# Reshaping an antibody against a bacterial DUF2835 protein

The starting design is an antibody Fv, a paired heavy-chain and light-chain variable domain, with no reliably modelled way of sitting on its target, a bacterial DUF2835 family protein. All structures and binding effects here come from computation, not measurement.

Target: MKEFEFSLKIKPDAWLEYYRSPQSTVVATTVHGKRVRFSARHLVPHVTRDGILGTFVLTIDYNNDFVSLMRKR

Starting design: VH: EVQLLESGGGLVQPGGSLRLSCAASGLNDILDEYTWVRQAPGKGLEWVSGIIELGGMTYYADSVKGRFTISRDNSKNTLYLQMNSLRAEDTAVYYCAKISLRDDIRVYWGQGTLVTVSS VL: DIQMTQSPSSLSASVGDRVTITCRSSQGISKYLAWYQQKPEKAPQSLIYAASNLHSGVPSRFSGSGSGTDFTLTISNLQPEDFATYYCQQVTLGPQTFGGGTKVEIK

The two are predicted to dock like this:
Amino acid sequence: MKEFEFSLKIKPDAWLEYYRSPQSTVVATTVHGKRVRFSARHLVPHVTRDGILGTFVLTIDYNNDFVSLMRKR
Amino acid sequence: EVQLLESGGGLVQPGGSLRLSCAASGLNDILDEYTWVRQAPGKGLEWVSGIIELGGMTYYADSVKGRFTISRDNSKNTLYLQMNSLRAEDTAVYYCAKISLRDDIRVYWGQGTLVTVSS
Amino acid sequence: DIQMTQSPSSLSASVGDRVTITCRSSQGISKYLAWYQQKPEKAPQSLIYAASNLHSGVPSRFSGSGSGTDFTLTISNLQPEDFATYYCQQVTLGPQTFGGGTKVEIK
């Protein structure tokens, strides 16, 4: 399993614009400077009235398939 | 379970107005979207309007823009469709529907209310 | 607006048959597609959400597949209660268009 930690700050209207496109992806920069790309659909469980705000850990398997996206804080 | 019940349909003359209501059960979620869908006699389903709580966004089919207004009263868990300047082609059964984005975009339907626009 | 092209518009089948109904969107909609069943003078009922997931209480002889622009509803072992009209709907944010419907009739 590979894990990537990053912070996101996406306002509600900005997130809706990303999610409006069925092929929308999010590009996040990890704490180590790497860029990771994943589907915006994986952020749906984490949306609040403030949009997406927090630190997350993306887990992928060794085939780079999505495993989980969990809020750290 | 999600339950939706429409009311307010009836007979109205062309140019008239009518307000439809949809009482919803269950908890509100900021990602819920509520829609109105209509079906003219013998015809297919036509999306009319939608409202999503996050961002306060509303959407309308071109055929109803400027004449219909969707709104929601969160304290009563009730969806409304204000229909003005009604035309004969607005004659249909009107359904409300709930789209639960957090439940992987699951859709729940109401029972429908008939609107007849006739002289 | 995203156009939904549903085919066929009607078909005739016998009990026990396998039937396939297709929907094509004019642009990519990921998996944001629902399938509905409607019997005469009744409200639509949800069959499939997110292109492939069975709605609660829907028999397993119904299945959905597809992603992007091409979507399929399959009914295996068609039963008498399955003779109805079927609709797809794209459920992206914004205007949420339906396919034209497919009437499944007794042969």

Residues are numbered sequentially along each chain. Each variant is compared with the parent sequence, meaning the best design so far.

## Heavy-chain L101->E/I105->E and light-chain Y32->W

These substitutions put two acids in CDR-H3 and a larger ring in CDR-L1, where the old residues have no dependable contacts. Do they tend to improve or spoil predicted binding?

They tend to spoil it. The pose stays uncertain, so contacts cannot explain the decline, and no single substitution can be blamed.

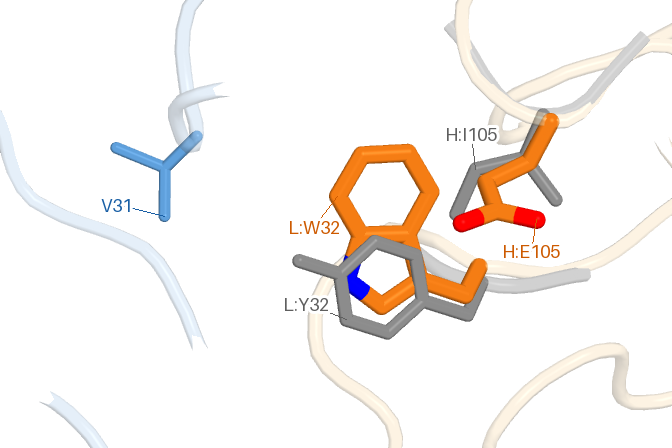
Light-chain Y32->W and heavy-chain I105->E near target V31, with the old binder laid onto the new pose, old side chains gray, new ones orange and target residues blue. Each close-up shows one of several predicted models, with close polar atoms joined by dashes; some don't hold up in repeat predictions, and the text doesn't count them.

## Heavy-chain M57->R

With the pose unsettled, M57 in CDR-H2 has no known partner. Does arginine make the binder less effective?

No, it is predicted to be more effective. A well-defined pose appears, with R57 forming a salt bridge to target D13. That charge pair plausibly anchors the loop, and this variant becomes the parent sequence.

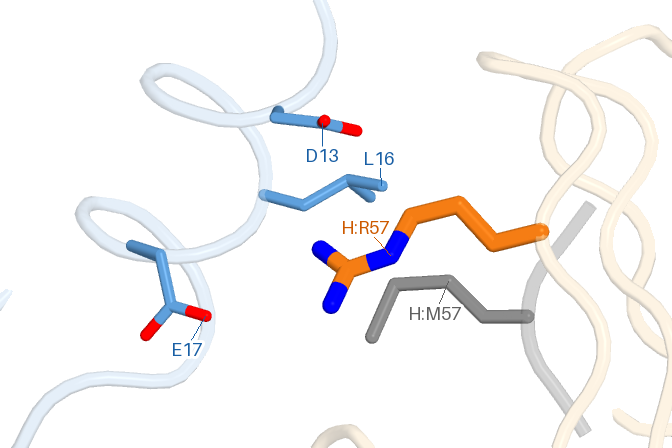
Heavy-chain M57->R with target D13, L16 and E17.

## Heavy-chain D104->E

D104 in CDR-H3 only grazes target Y19. Does a longer acid improve on the parent sequence?

No, predicted binding is on a par. E104 finds no lasting partner, and light-chain Y32 stops resting against target Y19, apparently at little cost. D104 stays.

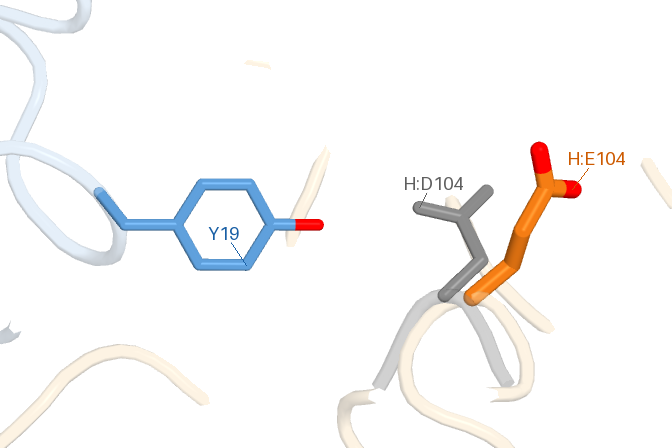
Heavy-chain D104->E with target Y19.

## Heavy-chain I30->K/E33->D/L101->F

In CDR-H1, I30 lies against target V47, T48 and R49, while E33 forms a salt bridge with target R20. L101 in CDR-H3 leans on target Y19. Is binding lost when all three change?

Yes, predicted binding falls sharply, and the pose becomes unreliable. Lysine brings charge to a packing site, aspartate shortens the acid's reach, and phenylalanine adds bulk. Any of these could be responsible, and none is kept.

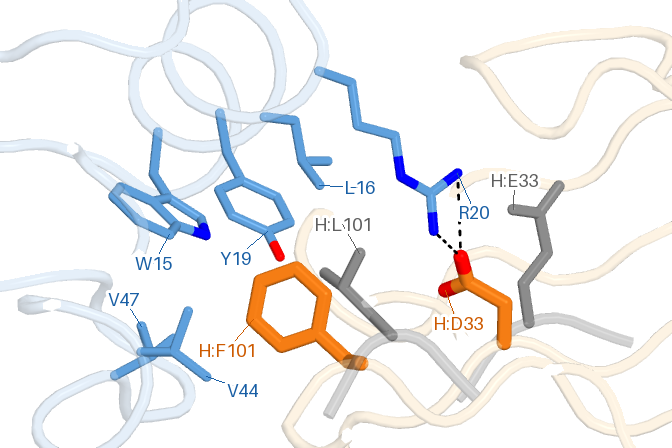
Heavy-chain L101->F and E33->D with target W15, L16, Y19, R20, V44 and V47.

## Heavy-chain D104->G

Glycine removes the side chain that brushes target Y19. Does that help or hurt?

It seems to do neither in the model. G104 makes no persistent contact. Together with the glutamate result, this suggests that the position contributes little, and the parent sequence stands.

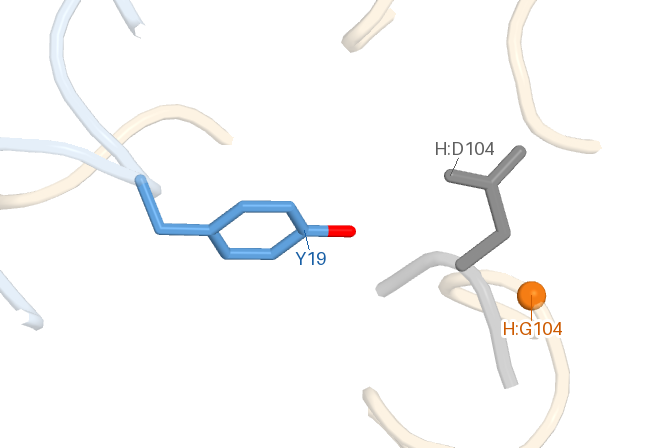
Heavy-chain D104->G with target Y19.

## Heavy-chain L54->I

L54 in CDR-H2 nestles against target P12, L16 and R49. Is its isomer less effective?

No, it is predicted to be about equally effective. I54 keeps target P12 and L16 but drops R49, so covering the two nonpolar residues may be what counts. Leucine is retained.

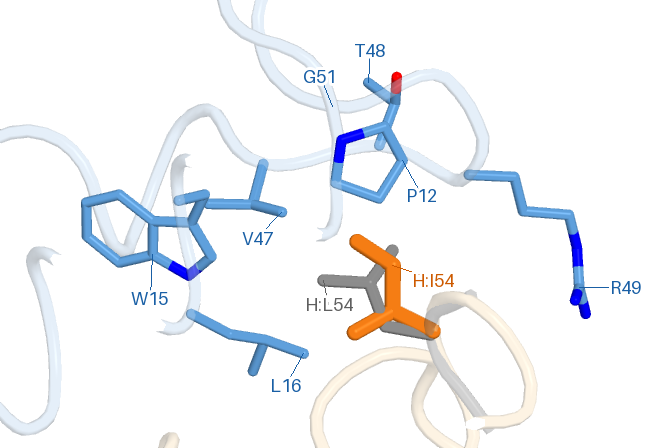
Heavy-chain L54->I with target P12, W15, L16, V47 and R49.

## Heavy-chain I105->V

I105 in CDR-H3 rests on target Y19. Does trimming it by one carbon improve binding?

No, computed binding is about level. V105 has no regular contact with the target, which suggests that isoleucine's packing here is worth little. The substitution is not adopted.

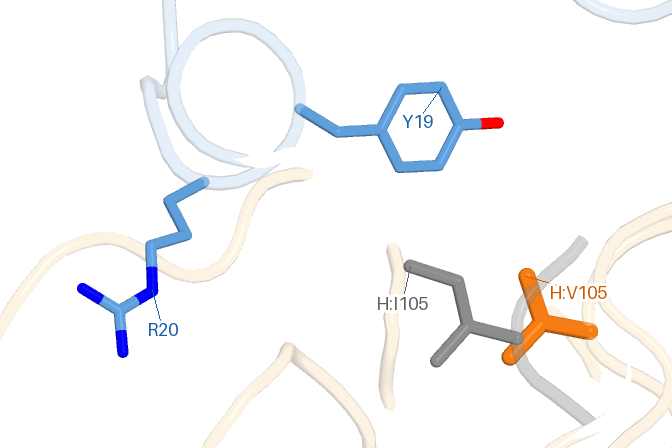
Heavy-chain I105->V with target Y19 and R20.

## Heavy-chain L54->R

This time a positive charge replaces the leucine touching target P12, L16 and R49. Is binding lost?

Yes, predicted binding declines, and the pose is no longer well defined. Since isoleucine is tolerated, the likely trouble is putting a long, charged side chain on a greasy patch beside target R49. L54 stays.

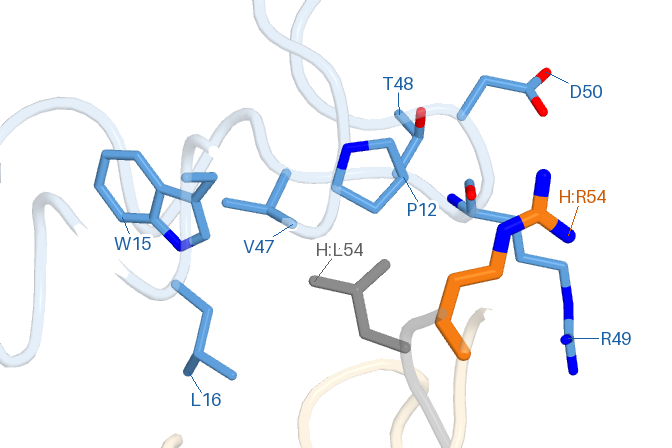
Heavy-chain L54->R with target P12, W15, L16, R49 and D50.

## Heavy-chain N28->T/G56->S and light-chain T92->I

Heavy-chain N28 and G56 have no stable contacts, and light-chain T92 in CDR-L3 just skims target R20. Does this trio tend to improve or spoil binding?

It tends to improve predicted binding, and all three are carried forward. Heavy-chain T28 and S56 still lack partners, but light-chain I92 settles against target Y19 and R41. Heavy-chain I52 gains contact with target R20, and heavy-chain L101 and R102 with target V44, while light-chain Y32 loses its packing on target Y19 and R20 and its hydrogen bond to the Y19 backbone.

Isoleucine suits an aromatic ring and an arginine's hydrocarbon stem, but the credit cannot be divided among the three.

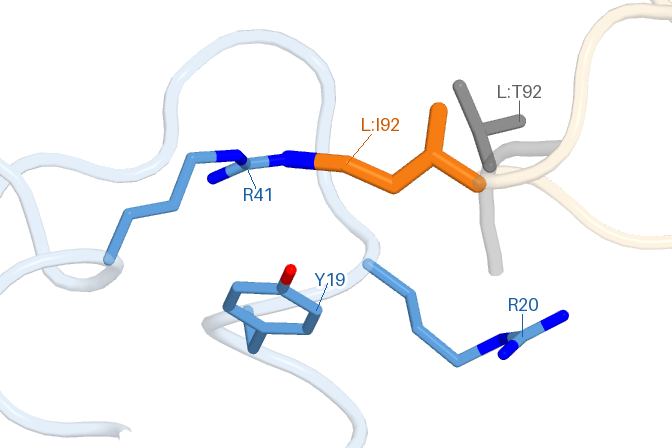
Light-chain T92->I with target Y19, R20 and R41, the old binder laid onto the new pose.

## Light-chain Y32->M

Y32 in CDR-L1 now lies against target R41. Does methionine make the binder less effective?

No, the prediction is much the same. M32 takes over that contact, although heavy-chain I52 parts from target R20 and light-chain I92 from target R41. The ring seems dispensable in this setting, but with nothing gained, Y32 remains.

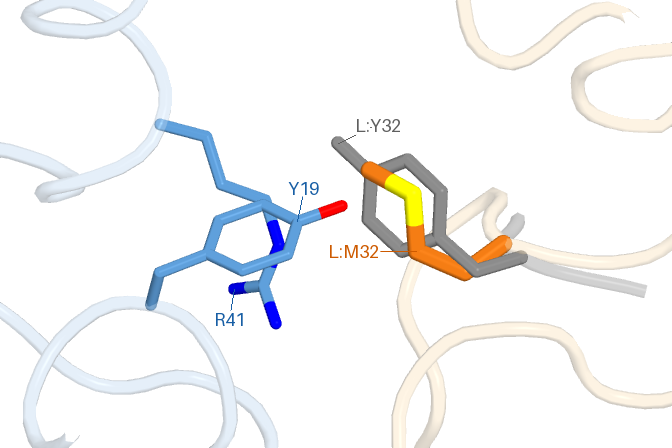
Light-chain Y32->M with target Y19 and R41.

## Light-chain S30->D

S30 in CDR-L1 has no consistent contact with the target. Does an acid here improve on the parent sequence?

Yes, predicted binding improves, and D30 is kept. It has no firm partner either, although heavy-chain R57 gains a salt bridge to target E17. Longer-range attraction to the target's arginines may help, but the local contacts do not explain the gain.

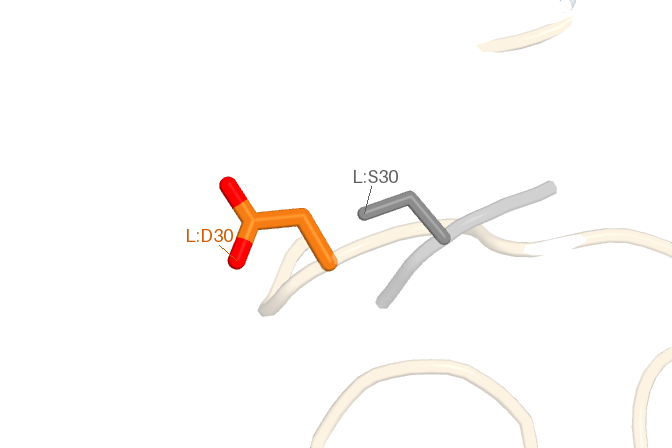
Light-chain S30->D, with no target residue close enough to draw.

## Heavy-chain I30->R

I30 still sits against target V47, T48 and R49. Is binding lost with arginine in its place?

Yes, predicted binding drops steeply, and no trustworthy pose remains. Arginine probably gives up compact nonpolar packing while bringing a like charge near target R49. The earlier lysine may have had the same problem, and I30 stays.

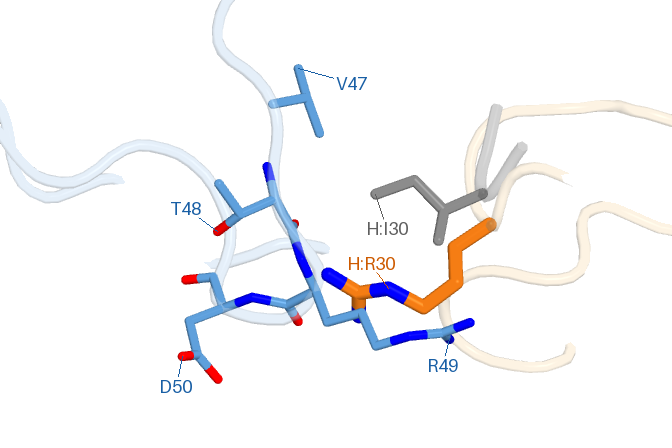
Heavy-chain I30->R with target V47, T48, R49 and D50, the variant laid onto the earlier design's pose.

## Heavy-chain I105->N

In the current parent sequence, I105 no longer holds a contact with the target. Does a polar amide help or hurt?

It is predicted to help, and it joins the parent sequence. N105 hydrogen-bonds to target Y19, something neither isoleucine's nor valine's side chain can do, which may explain the gain. The interface also shifts: heavy-chain L54 picks up target W15 and V47, while heavy-chain I52, R57 and L101 let go of target R20, E17 and V44, respectively.

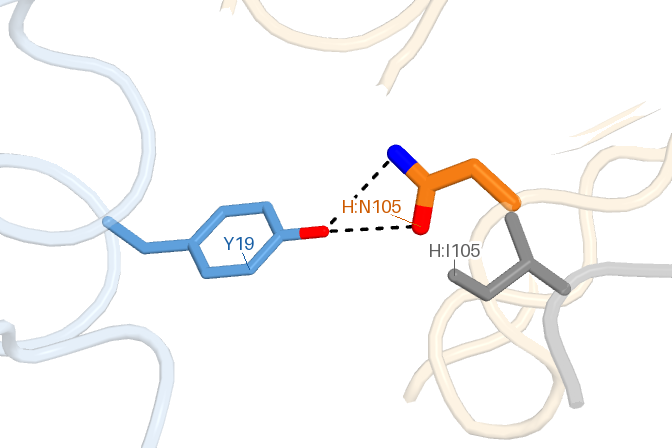
Heavy-chain I105->N with target Y19.

## Light-chain Y32->M, with light-chain D30 and heavy-chain N105 present

Y32 now touches target Y19 and R41 only lightly. Is methionine less effective in this background?

Yes, it is predicted to be less effective, so Y32 stays. M32 packs against both residues and heavy-chain R102 gains packing on target V44, but heavy-chain L54 loses target V47. These contacts offer no clear explanation. Evidently a substitution that is neutral in one background can be costly in another.

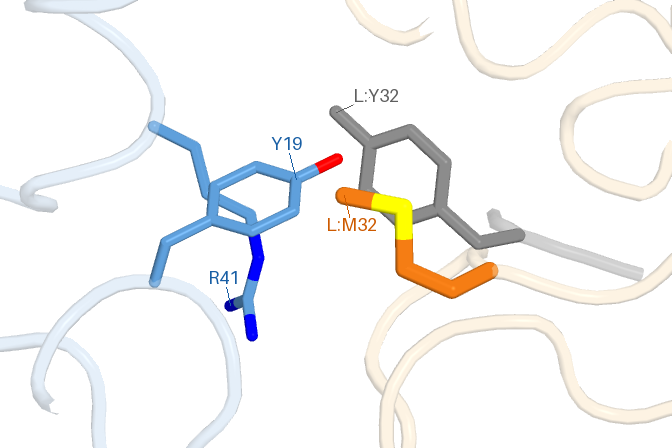
Light-chain Y32->M with target Y19 and R41.

## Heavy-chain L31->R

L31 in CDR-H1 tucks against target W15 and V47. Does arginine improve on the parent sequence?

No, predicted binding declines severely, and L31 is retained. R31 hydrogen-bonds to the backbone of target V44 and P45 and lies against V44 and V47, and heavy-chain R57 regains target E17. However, position 31 loses target W15, heavy-chain R102 loses its bonds to the backbone of target V44 and V47, and light-chain L93 leaves target P22. The new arginine seems to displace R102 while sacrificing a good hydrophobic fit.

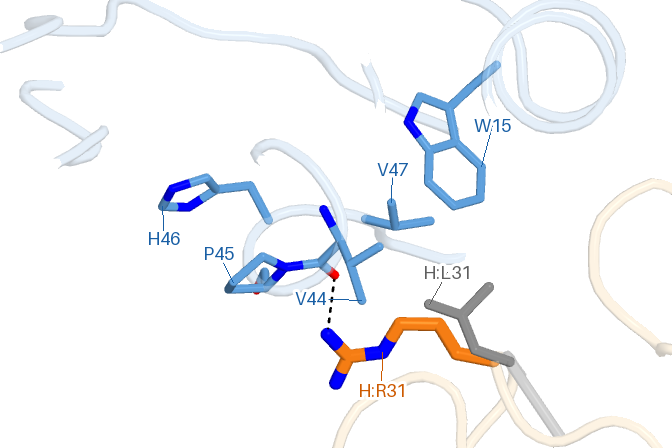
Heavy-chain L31->R with target W15, V44, P45, H46 and V47.

## The resulting design

The best design carries heavy-chain N28->T/G56->S/M57->R/I105->N and light-chain S30->D/T92->I. It has a well-defined modelled interface and is predicted to bind far better than the start.

Final design: VH: EVQLLESGGGLVQPGGSLRLSCAASGLTDILDEYTWVRQAPGKGLEWVSGIIELGSRTYYADSVKGRFTISRDNSKNTLYLQMNSLRAEDTAVYYCAKISLRDDNRVYWGQGTLVTVSS VL: DIQMTQSPSSLSASVGDRVTITCRSSQGIDKYLAWYQQKPEKAPQSLIYAASNLHSGVPSRFSGSGSGTDFTLTISNLQPEDFATYYCQQVILGPQTFGGGTKVEIK

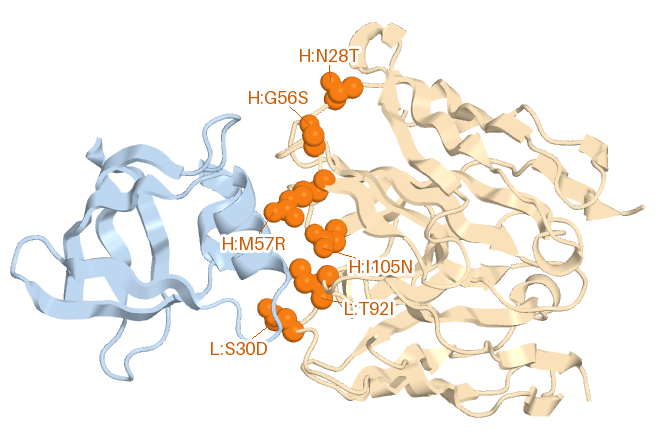
The whole final complex, with the target pale blue, the binder pale orange and side chains that differ from the start as orange spheres.

## What this target wants

The predictions favor a nonpolar core ringed by complementary charges. Heavy-chain I30, L31, I52 and L54 cover target P12, W15, L16 and the V47 to R49 loop. Aliphatic side chains suit this patch, with leucine or isoleucine acceptable at 54.

Around it, heavy-chain R57 pairs with target D13, and heavy-chain E33 and E53 with target R20 and R49. In the final model, light-chain D30 also reaches target R41. Heavy-chain R102 hydrogen-bonds to the backbone of target V44 and V47.

Target Y19 takes aliphatic packing from heavy-chain L101 and light-chain I92, plus a hydrogen bond from heavy-chain N105. Heavy-chain Y59 rests on target R20, and light-chain L93 on target S21 and P22.

The predictions favor keeping light-chain Y32 over methionine and leave some freedom at heavy-chain 104. Above all, they favor avoiding arginine at heavy-chain 30, 31 and 54, while keeping it at heavy-chain 57, where an acid on the target can meet it.